# Mutating a nanobody against a Pseudoalteromonas DUF2384 protein

The target was a DUF2384 domain-containing protein from Pseudoalteromonas.

Target sequence: MTRSNVNLESTESALVALKAFFSIMTQWRVSEEEQRILLGNPTNEVFETWKCGEATSLEKDVFMRISYVIGIYKNLMTLFPKQNQANEWLHKPNKAFDGSTALGLMLLGQTVHLREVRRYLDAQL

Starting nanobody, numbered sequentially along the chain: QVQLVESGGGLVQAGGSLRLSCAASGFTFDFNIMRWYRQAPGKEREWVAAIDSLFGYTYYADSVKGRFTISRDNAKNTVYLQMNSLKPEDTAVYYCNVYIFPGGEGPENYWGQGTQVTVSA

All structures and outcomes here were computed predictions, and none was tested by experiment.

Round 1. The nanobody received phenylalanine in place of Tyr57 in CDR2 and serine in place of Asn109 in CDR3. The tyrosine had rested on target Lys19 and hydrogen-bonded to target Ser23, while the asparagine grazed the target's N-terminus. With these mutations, predicted binding came out about equal to that of the starting nanobody, which remained the working design. Phe57 touched both of the tyrosine's partners without the hydroxyl needed for the bond, and Ser109 formed a backbone hydrogen bond with target Ser4. These changes may have been minor or may have cancelled.

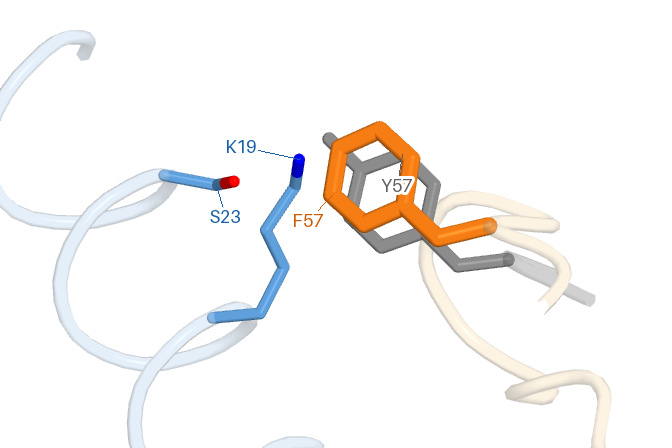
Phenylalanine in place of Tyr57 near target Lys19 and Ser23, with the old side chain gray, the new one orange and target residues blue. The close-ups each come from a single predicted structure, whose polar contacts are dashed; the discussion ignores those that don't recur across predictions.

Round 2. Glycine went in place of Pro107, a CDR3 residue that lay against target Phe63. The variant brought no predicted gain or loss and was set aside. Gly107 made no lasting contact, and the backbone hydrogen bond from binder Phe29 to target Lys74 disappeared, suggesting that neither lost interaction was essential.

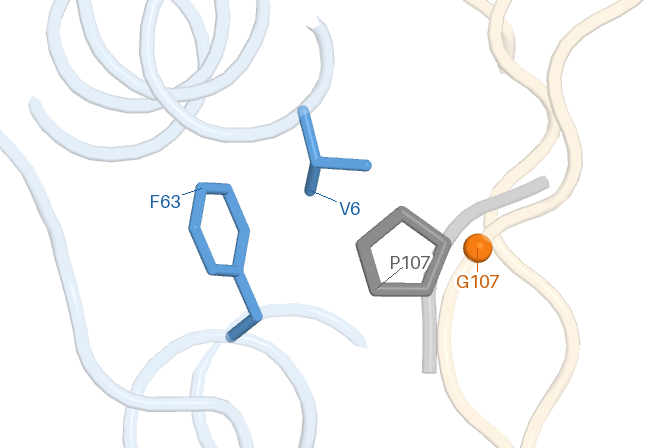
Glycine in place of Pro107, with target Val6 and Phe63.

Round 3. Glutamate went in place of Asp52 in CDR2, which had only just reached target Val16. Per the model, this mutation probably enhanced recognition of the target, and it entered the working design. Glu52 settled against Val16, although binder Glu108 lost its salt bridge to target Arg3. Since the charge was unchanged, the benefit likely came from an extra methylene group reaching the nonpolar valine.

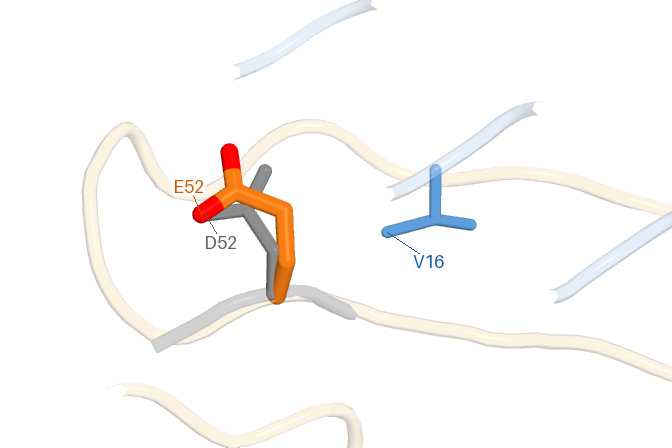
Glutamate in place of Asp52, beside target Val16.

Round 4. CDR3 received glycine in place of Pro102, which brushed target Ser67, and aspartate in place of Asn109, which by then had no regular partner. The pair was predicted to be neutral for binding and was not kept. Gly102 still only brushed Ser67 and Asp109 found no partner, consistent with both positions being peripheral.

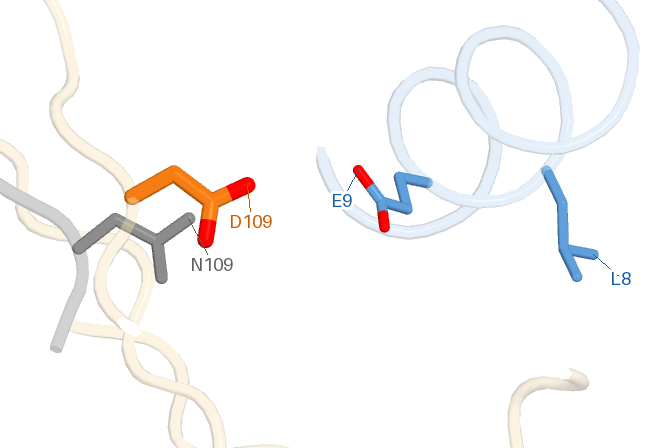
Aspartate in place of Asn109, with target Leu8 and Glu9.

Round 5. Arginine went in place of both Phe55 in CDR2 and Gly104 in CDR3. The phenylalanine had nestled among target Ala20, Ser23, Ile24 and Tyr73, while the glycine skimmed target Met64 and Tyr68. The mutant was expected to bind far less avidly than the working design and was discarded. It could not be placed reliably on the target. A charge in Phe55's largely nonpolar site was a plausible cause, though added bulk at position 104 could also have mattered.

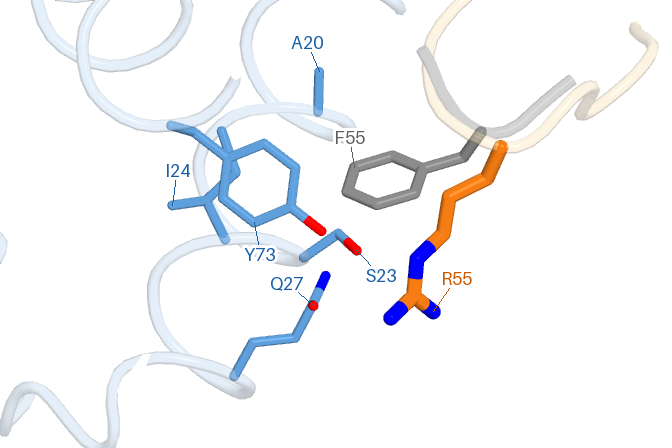
Arginine in place of Phe55, with target Ala20, Ser23, Ile24, Gln27 and Tyr73.

Round 6. Proline went in place of Ile33 in CDR1, which leaned on target Val16, and alanine in place of Pro102, which lightly touched target Ser67. Computed binding came out far weaker than for the working design, which was retained. No dependable bound arrangement emerged. Proline restricts the backbone and lacks an amide hydrogen, so it may have distorted the end of CDR1, but the alanine's effect was not separated out.

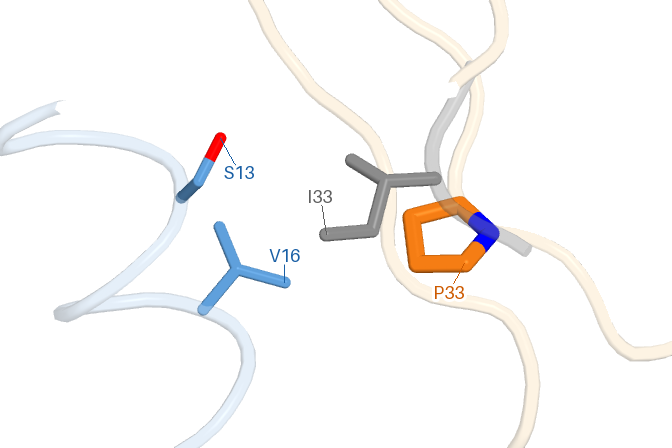
Proline in place of Ile33, laid onto the earlier design's pose, with target Ser13 and Val16.

Round 7. Phenylalanine went in place of both Leu54 in CDR2 and Tyr99 in CDR3. The leucine had fitted among target Ile24, Ile70, Tyr73 and Lys74, and the tyrosine against target Ser13 and Phe63. This variant was one to drop, with far worse predicted binding. Phe99 preserved the tyrosine's contacts, but Phe54 kept only Ile70. Binder Phe29 lost its bond to target Lys74, while binder Arg35 and Trp111 gained contacts with target Glu9. The losses suggested that a rigid ring fitted the leucine's site poorly.

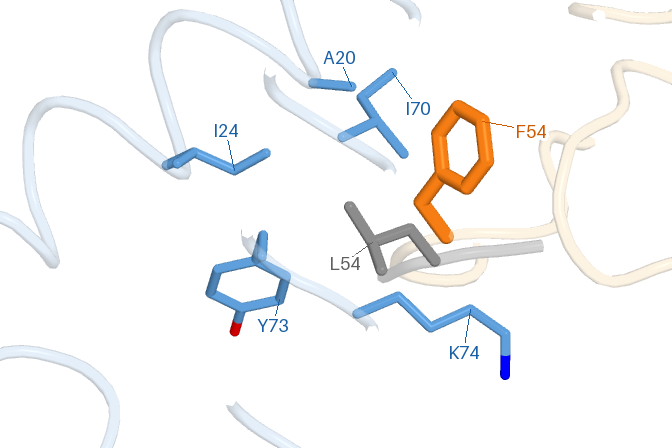
Phenylalanine in place of Leu54, with target Ala20, Ile24, Ile70, Tyr73 and Lys74.

Round 8. Tryptophan went in place of both Glu52, which lay on target Val16, and Tyr57, which met target Lys19 and Ser23. Per the model, the pair probably impaired recognition severely, and it was rejected. The binding geometry was too uncertain to interpret, although two bulky indole rings may have overcrowded CDR2 against the target helix.

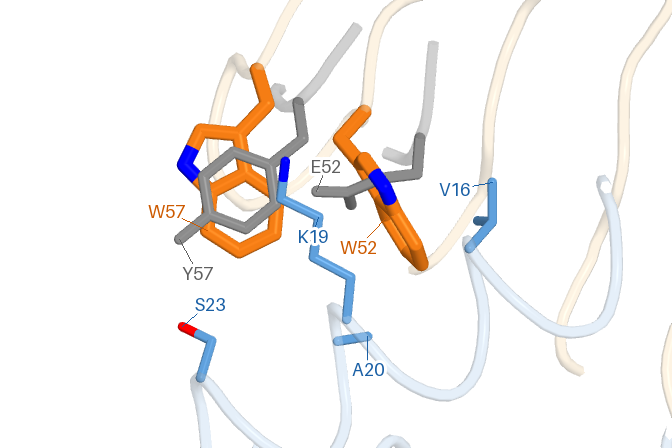
Tryptophan in place of Glu52 and Tyr57, with target Val16, Lys19, Ala20 and Ser23.

Round 9. Proline in place of Ile33 was combined with valine in place of Tyr57. The isoleucine had touched target Val16, and the tyrosine target Lys19 and Ser23. The combination was a heavy loser for predicted binding and went no further. There was no trustworthy complex to inspect. Sharing the proline with round 6 strengthened suspicion of it, though valine also lacked tyrosine's reach and hydroxyl.

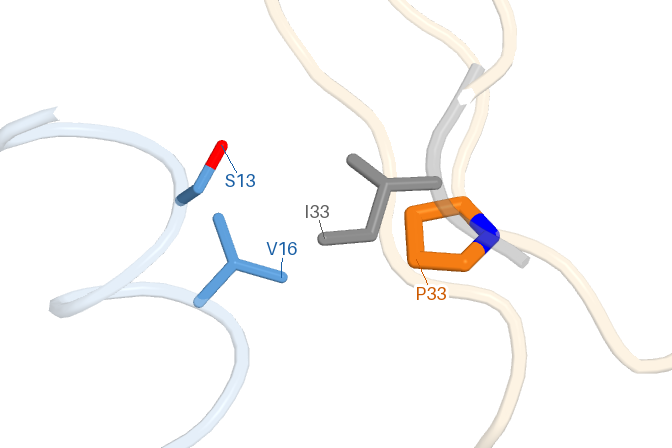
Proline in place of Ile33, superimposed on the earlier design's pose, beside target Ser13 and Val16.

Round 10. Proline went in place of Phe31 in CDR1, which bridged target Ala20 and Ile70, and leucine in place of Phe55, which covered target Ala20, Ser23, Ile24 and Tyr73. The mutant was expected to bind far less avidly than the working design and was dropped. Its position on the target was unresolved. Removing both rings probably stripped much of the hydrophobic center from the interface, and proline may also have bent CDR1.

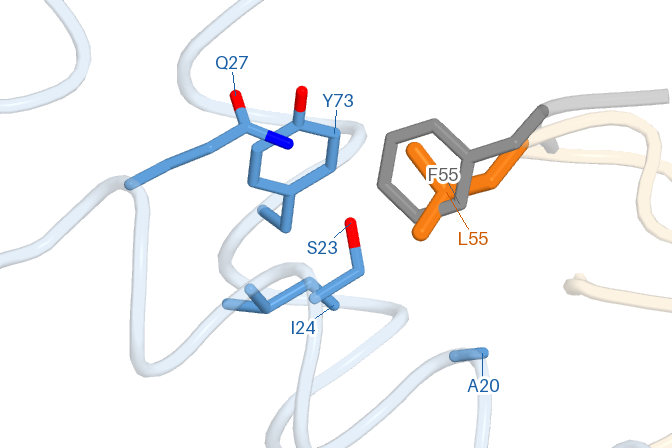
Leucine in place of Phe55, with target Ala20, Ser23, Ile24, Gln27 and Tyr73.

Round 11. Glycine in place of Pro107, which rested on target Phe63, was paired with aspartate in place of Asn109, which had no persistent contact. Predicted binding came out stronger than for the working design, and both were carried forward. Neither new residue engaged the target consistently, and binder Phe101 no longer lay against target Ser67, so the contacts did not explain the gain. Each mutation had appeared earlier without benefit, suggesting that their effects depended on context.

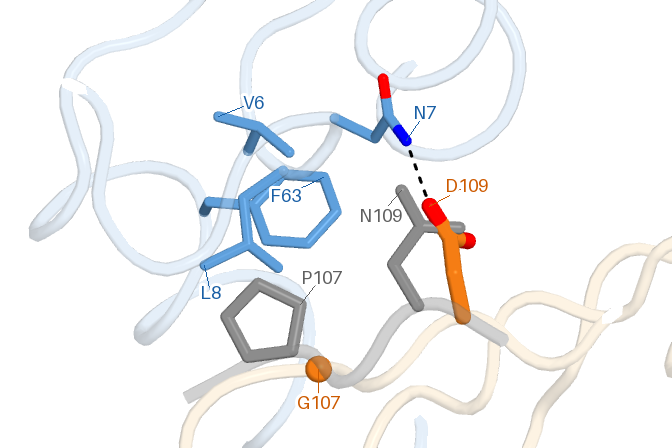
Glycine in place of Pro107 and aspartate in place of Asn109, with target Val6, Asn7, Leu8 and Phe63.

Round 12. Arginine went in place of Tyr57, the partner of target Lys19 and Ser23, and isoleucine in place of Gly106, a CDR3 residue with no stable contact. The variant was modelled to bind far worse and was discarded. Arg57 kept the hydrogen bond to Ser23 but left Lys19, and Ile106 merely grazed target Lys60. The nanobody shifted, and its Arg35 lost a salt bridge to target Glu12. Repulsion between the new arginine and target Lys19 may have contributed, as may a stiffer CDR3.

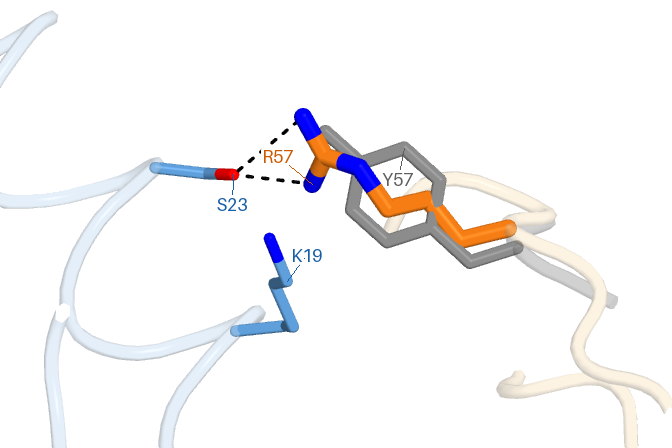
Arginine in place of Tyr57, with target Lys19 and Ser23.

Round 13. Lysine went in place of Arg35 in CDR1, and phenylalanine in place of Tyr99. The arginine had formed a salt bridge with target Glu12 and a hydrogen bond with target Ser13, while the tyrosine by then lacked a steady partner. Per the model, the pair probably enhanced recognition, and both joined the working design. Lys35 hydrogen-bonded to target Ser13 and the backbone of target Glu9, and Phe99 lay against target Ser13 and Phe63. Binder Tyr37 gained a hydrogen bond to target Glu12 and binder Phe101 regained its packing against target Ser67, although binder Phe29 lost its bond to target Lys74. The slimmer side chains may together have allowed closer seating.

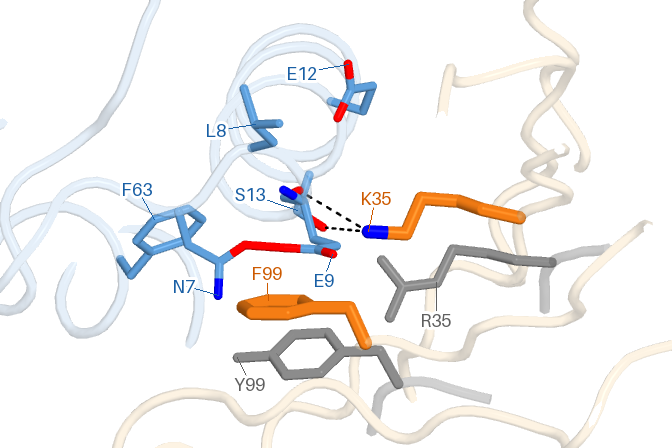
Lysine in place of Arg35 and phenylalanine in place of Tyr99, with target Glu9, Glu12, Ser13 and Phe63.

Round 14. Leucine went in place of Ile33, which now touched target Ser13 and Val16. The mutation was a loser for predicted binding and was not kept. Leu33 held only Val16, and the nanobody moved, losing the hydrogen bonds from its Lys35 and Tyr37 to target Ser13 and Glu12, along with its Phe99 contact with target Phe63. Because leucine and isoleucine are isomers, the position of the branch probably mattered.

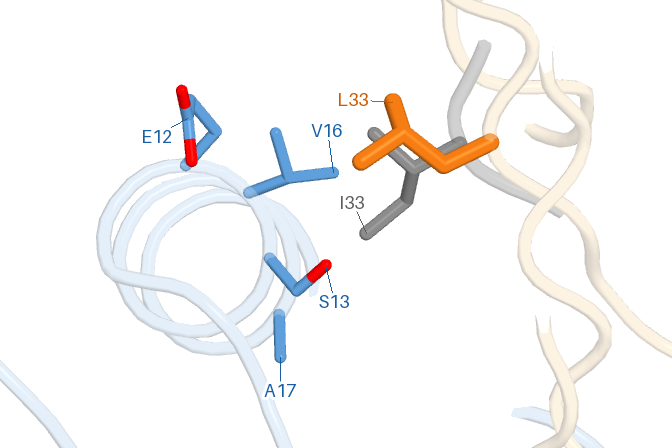
Leucine in place of Ile33, with target Glu12, Ser13, Val16 and Ala17.

Round 15. Asparagine returned in place of Asp109, which had come to lie against the similarly charged target Glu9. The mutant was expected to bind about as avidly as the working design, so aspartate stayed. Asn109 only skimmed target Asn5, Glu9 and Ser13. Any relief of repulsion may have been offset by looser contact.

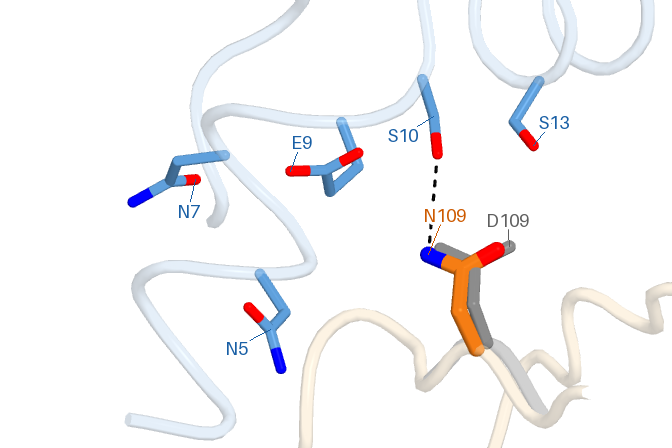
Asparagine in place of Asp109, with target Asn5, Glu9 and Ser13.

Round 16. Aspartate went in place of Glu52, which pressed on target Val16, and leucine in place of Phe55, which contacted target Ala20, Ser23, Ile24 and Tyr73. Predicted binding came out far weaker, and the working design stood. Asp52 scarcely reached the valine, and Leu55 retained only target Ala20 and Tyr73. Round 3 had already favored glutamate, and the leucine's poorer coverage probably added to the loss.

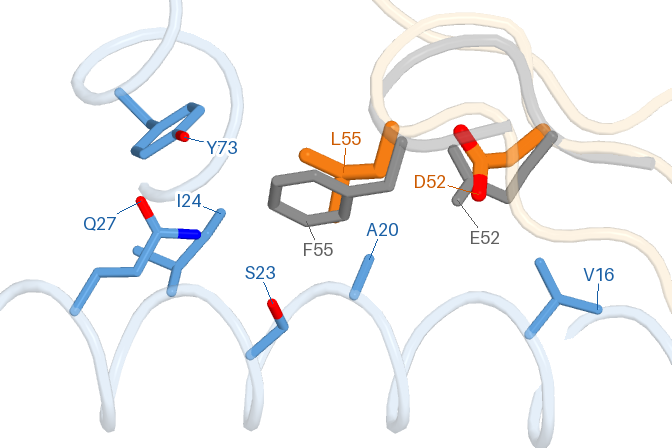
Aspartate in place of Glu52 and leucine in place of Phe55, with target Val16, Ala20, Ser23, Ile24 and Tyr73.

Round 17. Asparagine went in place of Ser53, a CDR2 residue without a regular partner, and leucine in place of Phe101 in CDR3, which touched target Ala17, Phe63 and Ser67. The variant was a keeper, predicted to bind better, and became the working design. Asn53 made no lasting contact, and Leu101 kept target Phe63 and Ser67. Binder Phe31 took over target Ala17, framework Arg45 formed a salt bridge with target Glu9, and the backbone bond to target Lys74 passed from binder Asp30 to Phe29. The smaller leucine may have let its neighbors settle, but an effect of Asn53 could not be excluded.

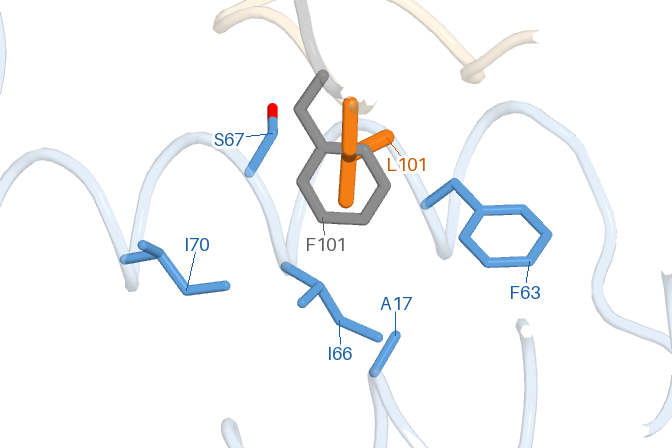
Leucine in place of Phe101, with target Ala17, Phe63, Ile66, Ser67 and Ile70.

Round 18. Tyrosine went in place of Leu54, which sat against target Ile70, Tyr73 and Lys74, and valine in place of Phe99, which spanned target Ser13 and Phe63. Per the model, the pair probably impaired recognition greatly, and it was rejected. Tyr54 kept the leucine's partners, but Val99 only brushed target Asn7, Leu8 and Ser13. The nanobody shifted, its Tyr37 leaving target Glu9 and Glu12 and its Arg45 losing the salt bridge. New contacts from binder Asp30 to target Arg118 and from binder Lys35 to target Ser10 and Glu12 did not compensate. More bulk at one site and less at the other may have tilted the nanobody.

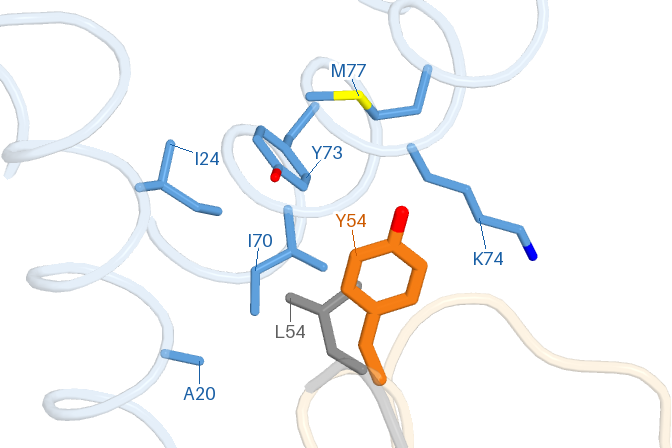
Tyrosine in place of Leu54, with target Ile24, Ile70, Tyr73 and Lys74.

The best design was that of round 17, with a confidently modelled interface and far better predicted binding than the starting nanobody. Its new residues were Lys35, Glu52, Asn53, Phe99, Leu101, Gly107 and Asp109.

Final sequence: QVQLVESGGGLVQAGGSLRLSCAASGFTFDFNIMKWYRQAPGKEREWVAAIENLFGYTYYADSVKGRFTISRDNAKNTVYLQMNSLKPEDTAVYYCNVFILPGGEGGEDYWGQGTQVTVSA

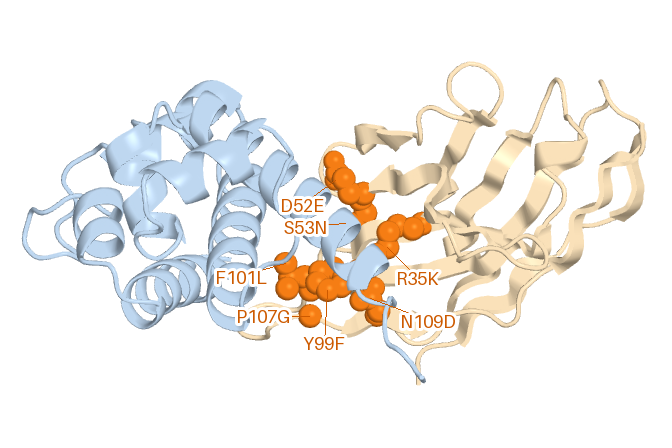
The whole final complex, with the target pale blue, the binder pale orange and the side chains that differ from the start as orange spheres.

The predictions favored a closely fitted hydrophobic center, with binder Phe31, Leu54 and Phe55 covering the target helices around Ala20, Ile24, Ile70 and Tyr73. Single mutations gave the firmest preferences, both beside target Val16: isoleucine over leucine at binder position 33, and glutamate over aspartate at 52. Paired mutations supported Phe99 and Leu101 as the binder's nonpolar partners for target Phe63. Around this center, the favored binder offered Lys35 to target Ser13, framework Tyr37 and Arg45 to the acidic target Glu12 and Glu9, and tyrosine or phenylalanine at 57 to target Ser23. Binder position 109 tolerated several small polar residues, and 107 needed no side-chain contact.

The predictions disfavored binders with proline at 31 or 33, an aromatic ring at 54, leucine or arginine at 55, tryptophan at 52, valine at 99, or arginine, valine or tryptophan at 57. Each of these came with a second mutation, so individual blame remained uncertain. Overall, they favored modest adjustments of length and bulk around an intact hydrophobic center.